Engineer: How does a small protein grip a site where an exposed strand edge, which needs hydrogen-bond partners, lies beside aromatic rings and charged loops? That is the problem on this aspartyl protease from a Planctomycetota bacterium.

The target sequence is: MRIIRRLPFYPHGTTVESPTGPVSVVPYQIIVWVGIRVRGTFSRFPAILDTGNSHNLSIGEKQLTDWTGAKDLRTVGEVVMNGRLLQAKRVELGLFRNVPSTRDPVGNPYDLSIPQGIIVFPDEAPRLPLLGIRALVRCGLKTVIDGKRMQVSISRGFWK

The starting 63-residue minibinder is: SRRYALRVRFEGGNVITVQPDTFEALIESAAFTKRAEPDAELRFFDRDGREFDAAAELEAALQ

Folding the sequences together gives this model.
Amino acid sequence: MRIIRRLPFYPHGTTVESPTGPVSVVPYQIIVWVGIRVRGTFSRFPAILDTGNSHNLSIGEKQLTDWTGAKDLRTVGEVVMNGRLLQAKRVELGLFRNVPSTRDPVGNPYDLSIPQGIIVFPDEAPRLPLLGIRALVRCGLKTVIDGKRMQVSISRGFWK
Amino acid sequence: SRRYALRVRFEGGNVITVQPDTFEALIESAAFTKRAEPDAELRFFDRDGREFDAAAELEAALQ
């Protein structure tokens, strides 16, 4: 099952539209679109696919509030990163497809929710949220970066 | 900006703007995008930020 099929990324600087305006992205970074369900509705916002991020999503608290309207999320854990204690928040997280899905004709994103939640930065934020490796691994997803075509694909692997 | 811009709207409403340095790279990026995502909407902007029509150049590059 394909979730992301041949999504292009570029050897040039880009900007990506976010809910609060354009955000600059450096060459070769891979942009995907994710969302968090709040009050029954998924937000839609860009994220960097970041295999160096060992969590599912890392996001600034202001980005989270401004882009999704989320408030008073349940803390499900804590992590230490670079000497900082950060909270993990329970959310329903999704990865938006660039291919049709007959399993979800209303266009709901692919479920990336995990019990460990997302990591929220209170005082600092990456320029864009970082979609990390943990949810991809725990959901059994295959990620292919095709350097010749400058494209990324994300699909459900065997046995899932 | 001193760079060209290719604004890409993907199906679903996702938008990026690619900023190549040359007209040739602009057309190459457009052709590359269309081959990957045929339904993407493309808009072209020159170094002064003015939108212009590059449909003929894109069609030639796709052949």

Analyst: Every structure and binding verdict here comes from computation, with no experimental measurement behind it. The binder's second strand pairs with the target's backbone at Gly13, Thr15 and Glu17, while its first strand and helix meet target Pro8, Tyr10 and Trp33. Swaps always refer to the binder, and their contact partners to the target. Each candidate is compared with the parent sequence, the best design so far.

Engineer: Take p.Asn14Val + p.Val15Phe + p.Val18Ser + p.Phe32Trp. Asn14 touches target Trp33 and hydrogen-bonds to Arg44, Val15 pairs with Glu17, Val18 meets Tyr10, His12 and Thr14, and Phe32 meets Pro8, Tyr10, Arg149 and Met150.

Analyst: Predicted affinity falls steeply. No reliable bound arrangement emerges, so there are no new contacts to read, and the four swaps cannot be separated.

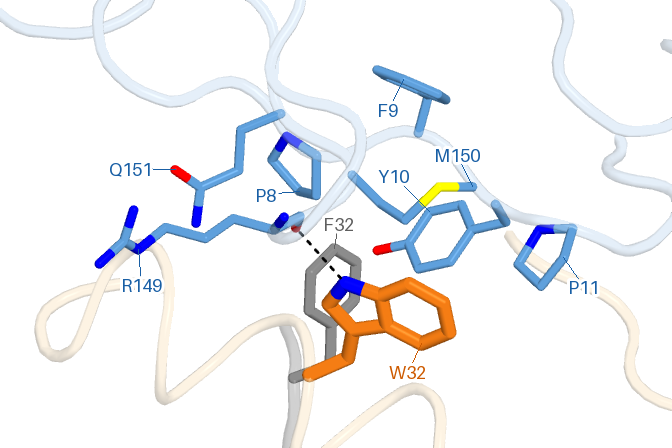
The p.Phe32Trp site, with the old side chain gray, the new one orange, and target residues including Pro8, Tyr10 and Met150 blue. Dashes in these pictures mark polar contacts in a single prediction; only those that persist from model to model count as bonds in the text.

Engineer: What about p.Phe10Gln + p.Asn14Leu + p.Ser29Glu + p.Glu37Asp? Phe10 rests against target Pro8 and Trp33, and Asn14 bonds to Arg44. Ser29 grazes Tyr10 and His12, while Glu37 touches Pro8 and bonds to Asn98.

Analyst: The calculation strongly disfavors it, and the binder's placement is uncertain. Losing both an aromatic contact and a polar partner for Arg44 is a possible cause.

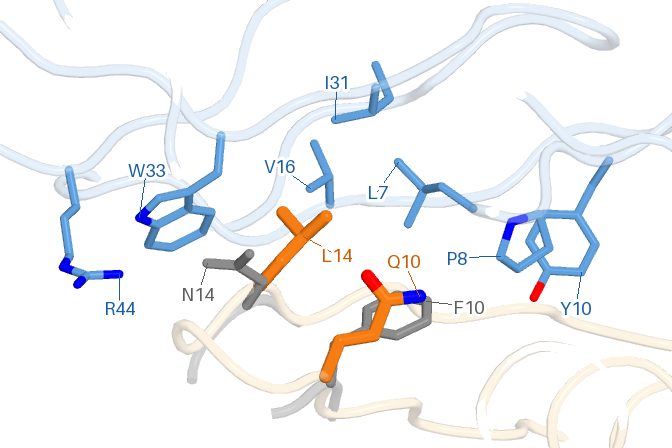
Swaps p.Phe10Gln + p.Asn14Leu near target Pro8, Trp33 and Arg44.

Engineer: Consider p.Gly12Ser + p.Gln19His. Loop residue Gly12 skims target Arg44, and Gln19, on the second strand, makes a backbone hydrogen bond with Gly13.

Analyst: This is a better predicted binder and becomes the parent sequence. His19 keeps the backbone bond, lies against Gly13, Thr14 and Thr15, and hydrogen-bonds to Thr15. Ser12 only brushes Arg44 and Arg97. The imidazole, offering both a flat surface and polar nitrogens, looks the likelier contributor, though neither swap is isolated.

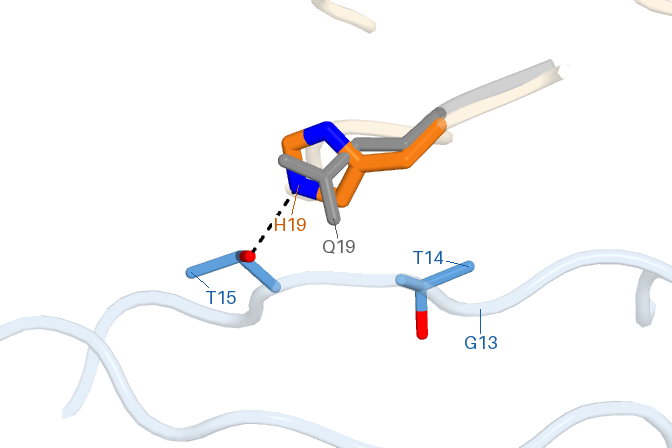
Swap p.Gln19His beside target Gly13, Thr14 and Thr15.

Engineer: And p.Phe32Met alone? From the helix, Phe32 reaches target Pro8, Tyr10, Arg149 and Met150.

Analyst: Predicted affinity rises, and the swap is carried forward. Met32 keeps just Tyr10 and Met150, and binder Glu37 loses its bond to Asn98, so the contacts don't explain the gain. A flexible chain may simply fit here more easily than a rigid ring.

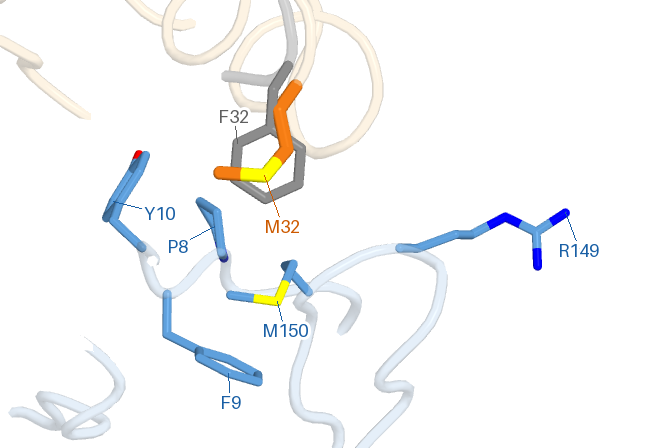
Swap p.Phe32Met among target Pro8, Tyr10, Arg149 and Met150.

Engineer: On the first strand, Val8 only just reaches target Tyr10. What does p.Val8Ile do?

Analyst: It is predicted to be tolerated, with no clear gain, so Val8 stays. The longer isoleucine does settle against Tyr10, but that contact apparently adds little.

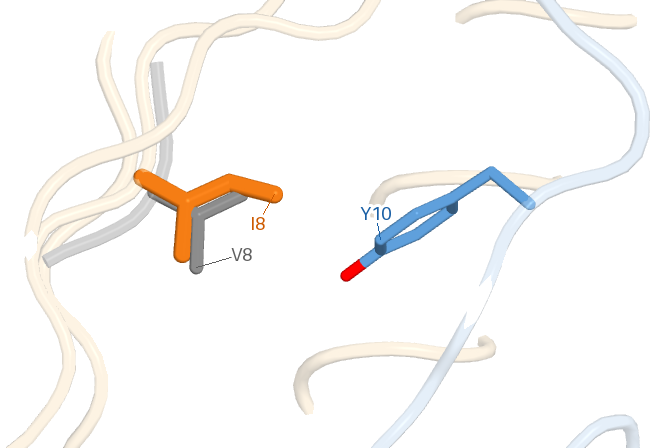
Swap p.Val8Ile next to target Tyr10.

Engineer: How about p.Val18Ser by itself? Val18 sits on the pairing strand against target Tyr10, His12 and Thr14.

Analyst: That is predicted to be severely damaging. Ser18 retains only Tyr10. Binder Ser29 gains a bond to His12, Glu37 bonds to Asn98 and Ala36 meets Arg6, without making up the loss. Valine's branched hydrocarbon probably fills this spot and supports the strand in a way serine cannot. This swap could also account for much of the first candidate's drop.

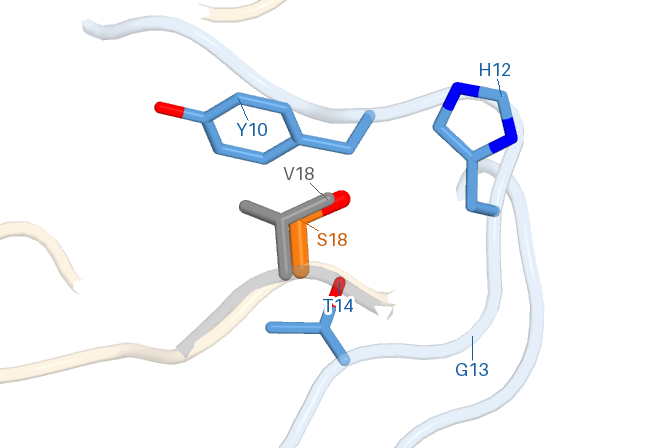
Swap p.Val18Ser facing target Tyr10, His12 and Thr14.

Engineer: Then p.Val18Ile, starting from those same three contacts?

Analyst: Predicted affinity is essentially unchanged, and the parent sequence keeps valine. Ile18 holds Tyr10, His12 and Thr14, although binder Ala36 loses touch with Gln151. Both side chains are nonpolar and branch at the beta carbon, which likely makes them interchangeable here.

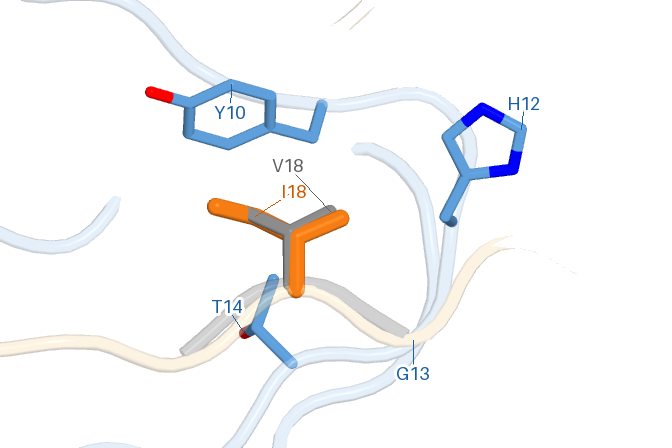
Swap p.Val18Ile facing target Tyr10, His12 and Thr14.

Engineer: Take p.Val18Ser + p.His19Asn + p.Ala25Leu + p.Ser29Val. Val18 has its usual partners, and His19 bonds to target Gly13 and Thr15. On the helix, Ala25 grazes His12 and Ser29 touches Tyr10.

Analyst: It is a much poorer predicted binder. Ser18 hydrogen-bonds to His12 but loses the nonpolar contacts, and Asn19 loses both bonds. Leu25 still only grazes His12, while Val29 meets Tyr10 and His12. Extra hydrocarbon on the helix does not seem to make up for a weakened strand.

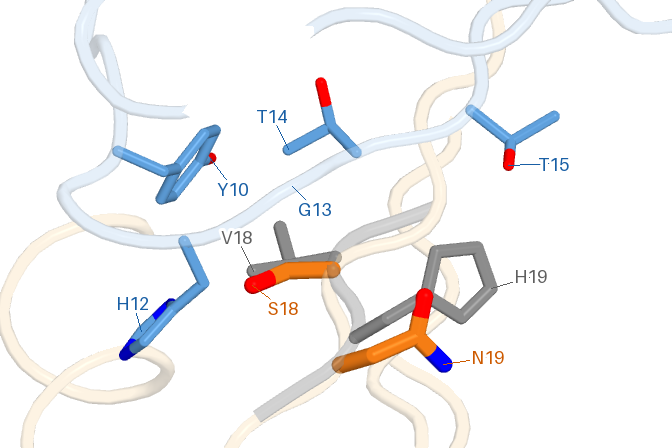
Swaps p.His19Asn + p.Val18Ser along target Tyr10, His12, Gly13 and Thr15.

Engineer: What of p.Phe10Leu + p.Val18Ile + p.His19Asn + p.Met32Phe? Phe10 covers target Pro8 and Trp33, Val18 and His19 line the stretch from Tyr10 to Thr15, and Met32 touches Tyr10 and Met150.

Analyst: The set is computed to be highly unfavorable. Leu10 loses Pro8, Asn19 keeps its hydrogen bonds but no longer lies against Gly13 and Thr14, and binder Ile16 slips off Tyr10 and Val16. Phe32 regains Pro8, yet reverses an earlier improvement. Ile18 keeps its contacts and is tolerated alone, so suspicion falls on the other three.

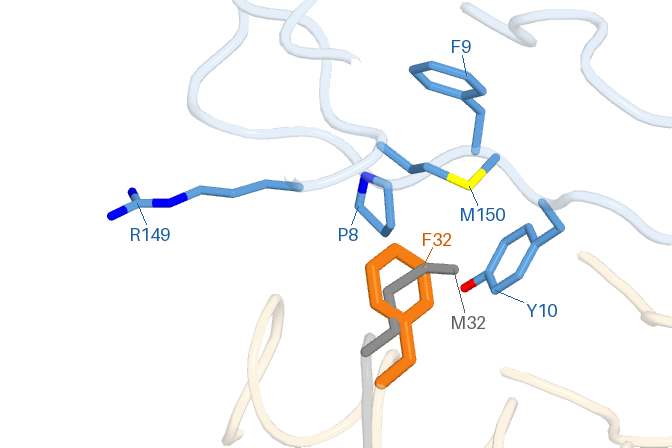
Swap p.Met32Phe near target Pro8, Tyr10 and Met150.

Engineer: Consider p.Thr17Ser + p.Val18Trp + p.Ala25Thr + p.Ala36Leu. Thr17 pairs with target Thr15, Val18 meets Tyr10, His12 and Thr14, Ala25 skims His12, and Ala36 touches Pro8 and Gln151.

Analyst: Predicted affinity drops sharply, and the model finds no dependable docking. Tryptophan may be too bulky for a spot that suits valine and isoleucine, though crowding by Leu36 is also possible.

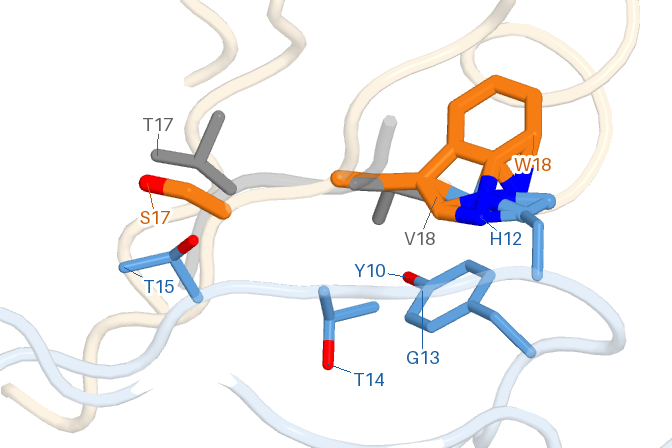
Swaps p.Val18Trp + p.Thr17Ser beside target Tyr10, His12, Thr14 and Thr15.

Engineer: And p.Asn14Asp + p.Pro20Val + p.Ser29Thr + p.Glu37Gln? Asn14 touches target Trp33 and bonds to Arg44, Pro20 meets His12, Ser29 meets Tyr10, and Glu37 now only brushes Asn98.

Analyst: This is predicted to be advantageous, and all four enter the parent sequence. Asp14 stays against Trp33 and forms a salt bridge with Arg44. Gln37 hydrogen-bonds to the backbone of Arg5 and Arg6. Val20 and Thr29 keep their predecessors' partners, and binder Met32 picks up Pro8. Charge pairing and an amide that can donate hydrogen bonds are plausible reasons, but no single swap can take the credit.

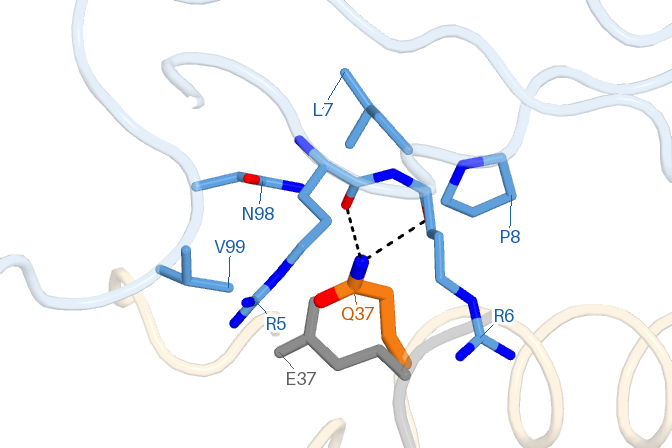
Swap p.Glu37Gln near target Arg5, Arg6 and Asn98.

Engineer: Take p.Phe10Lys + p.Val15Leu + p.Val18Met + p.Arg35Asn. Phe10 now contacts target Leu7, Pro8 and Trp33. Val15 pairs with Glu17, Val18 meets Tyr10, His12 and Thr14, and Arg35 on the helix grazes Arg6.

Analyst: It is heavily disfavored by the calculation, with no trustworthy complex to inspect. Lysine would bring charge to a nonpolar patch, and methionine lacks valine's branching; either might be responsible.

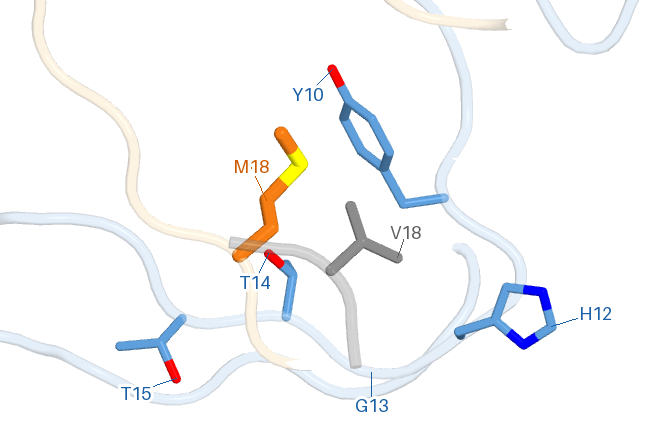
Swap p.Val18Met by target Tyr10, His12 and Thr14.

Engineer: How does p.Phe10His + p.Val20Ala + p.Arg35Val + p.Ala36Lys fare? Phe10 has those same partners, Val20 touches target His12, Arg35 skims Arg6, and Ala36 meets Pro8 and Gln151.

Analyst: It is a far poorer predicted binder. His10 merely brushes Leu7, and Ala20 has no lasting contact. Val35 gains a backbone bond to Arg6, and Lys36 keeps alanine's partners while bonding to the Arg149 backbone. Those additions apparently cannot offset the lost nonpolar contacts, especially around Pro8 and Trp33.

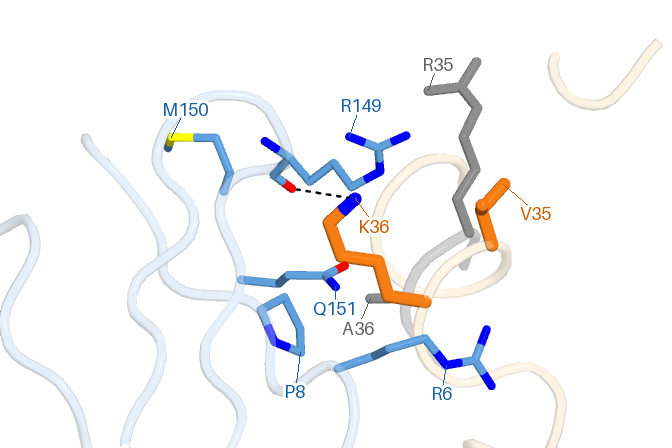
Swaps p.Ala36Lys + p.Arg35Val near target Arg6, Pro8, Arg149 and Gln151.

Engineer: What about p.Glu11Trp + p.Met32Gln? Loop residue Glu11 touches target Pro100, and Met32 lies against Pro8 and Tyr10.

Analyst: The pair is computed to be about neutral and is not adopted. Trp11 spreads over Asn98, Val99, Pro100 and Val106. Gln32 leaves Pro8, keeps Tyr10 and bonds to the Phe9 backbone. Glutamine may pass because it is flexible like methionine, although a gain at one position could mask a loss at the other.

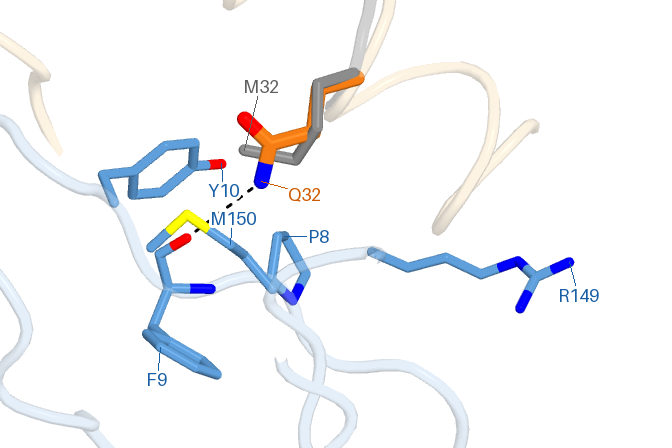
Swap p.Met32Gln beside target Pro8, Phe9 and Tyr10.

Engineer: Consider p.Thr17Arg + p.Arg35Lys. Thr17 pairs through its backbone with target Thr15, and Arg35 has only a glancing contact with Arg6.

Analyst: Predicted affinity holds about level, so the parent sequence stands. Arg17 keeps the pairing, and Lys35 remains marginal. A backbone bond can be made by many residues, which probably explains the latitude at position 17.

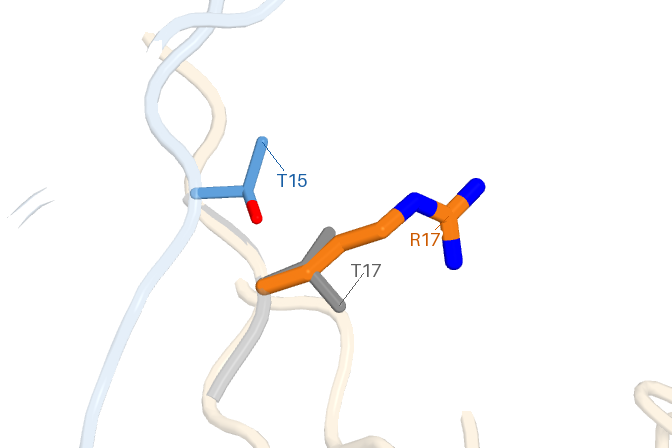
Swap p.Thr17Arg opposite target Thr15.

Engineer: And p.Val15Phe + p.Ile16Met + p.Thr17Arg + p.Val18Leu along the second strand? Val15 and Thr17 pair with target Glu17 and Thr15. Ile16 meets Tyr10, Val16 and Trp33, and Val18 meets Tyr10, His12 and Thr14.

Analyst: This is predicted to be very damaging. Phe15 still touches Glu17 but loses the backbone bond, and Leu18 loses His12. Met16 and Arg17 preserve the old contacts. Removing four consecutive beta-branched residues, which favor an extended backbone, may loosen the strand pairing.

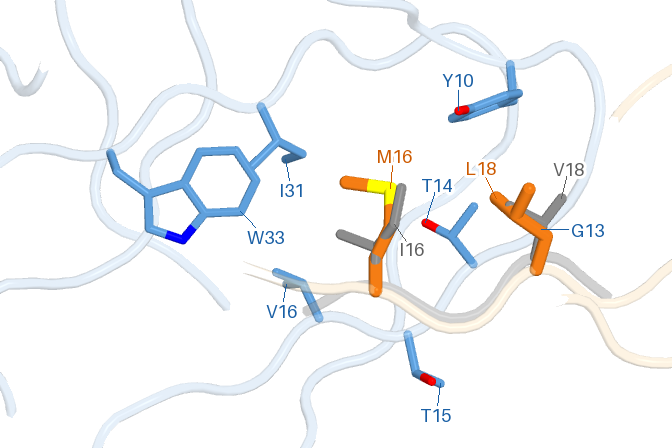
Swaps p.Ile16Met + p.Val18Leu against target Tyr10, Thr14, Val16 and Trp33.

Engineer: What does p.Val15Ala do alone? Val15 lies against target Glu17 and shares a backbone bond with it.

Analyst: It is predicted to be tolerated, without improvement, and is not kept. Ala15 only grazes Val16, Glu17 and Trp33, and the backbone bond no longer shows. That end of the pairing therefore seems less critical than its contacts suggest.

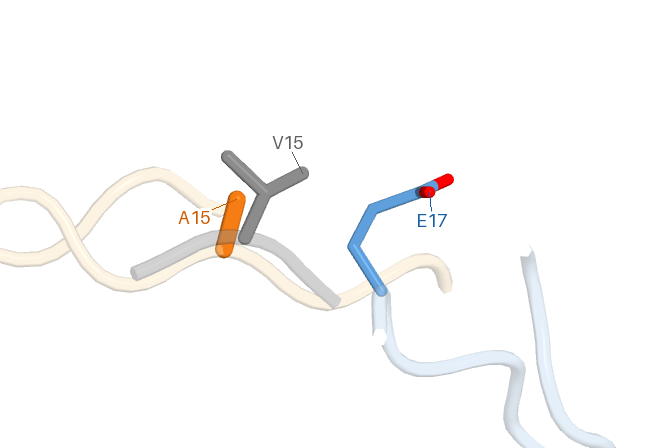
Swap p.Val15Ala opposite target Glu17.

Engineer: Which design comes out best overall?

Analyst: The one carrying p.Gly12Ser + p.Asn14Asp + p.Gln19His + p.Pro20Val + p.Ser29Thr + p.Phe32Met + p.Glu37Gln. It is a far better predicted binder than the start, with a confidently modelled interface.

Its sequence is: SRRYALRVRFESGDVITVHVDTFEALIETAAMTKRAQPDAELRFFDRDGREFDAAAELEAALQ

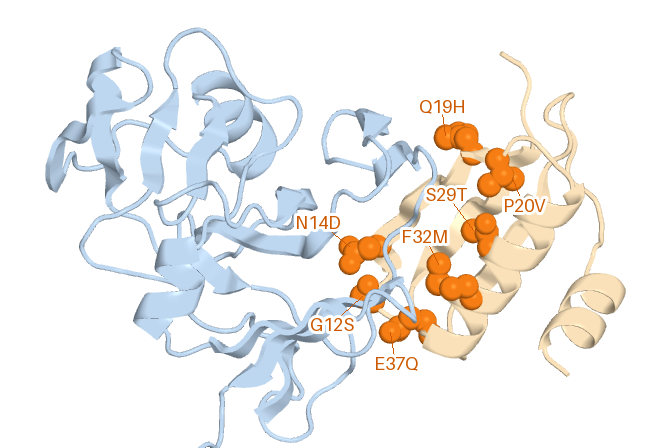
The final complex, with the target pale blue, the binder pale orange, and side chains that differ from the start as orange spheres.

Engineer: So what does this target want from a binder?

Analyst: The predictions favor a strand paired with target Gly13 to Glu17, backed by nonpolar side chains around target Pro8, Tyr10 and Trp33. The clearest preferences, from single swaps, are valine or isoleucine at binder position 18 and methionine over phenylalanine at 32. Binder Phe10 and Ile16 look worth preserving, though they only ever change alongside other residues. Also on grouped evidence, the predictions favor binder His19 by target Thr15, Asp14 facing Arg44, and Gln37 reaching the backbone of Arg5 and Arg6. Binder positions 8, 15, 17 and 35 allow some variation.

They disfavor serine at 18 and, less certainly, a bulky ring there, a smaller or polar residue at 10, and stripping the strand of its branched side chains. Added contacts at the rim do not appear to repay the loss of that nonpolar center.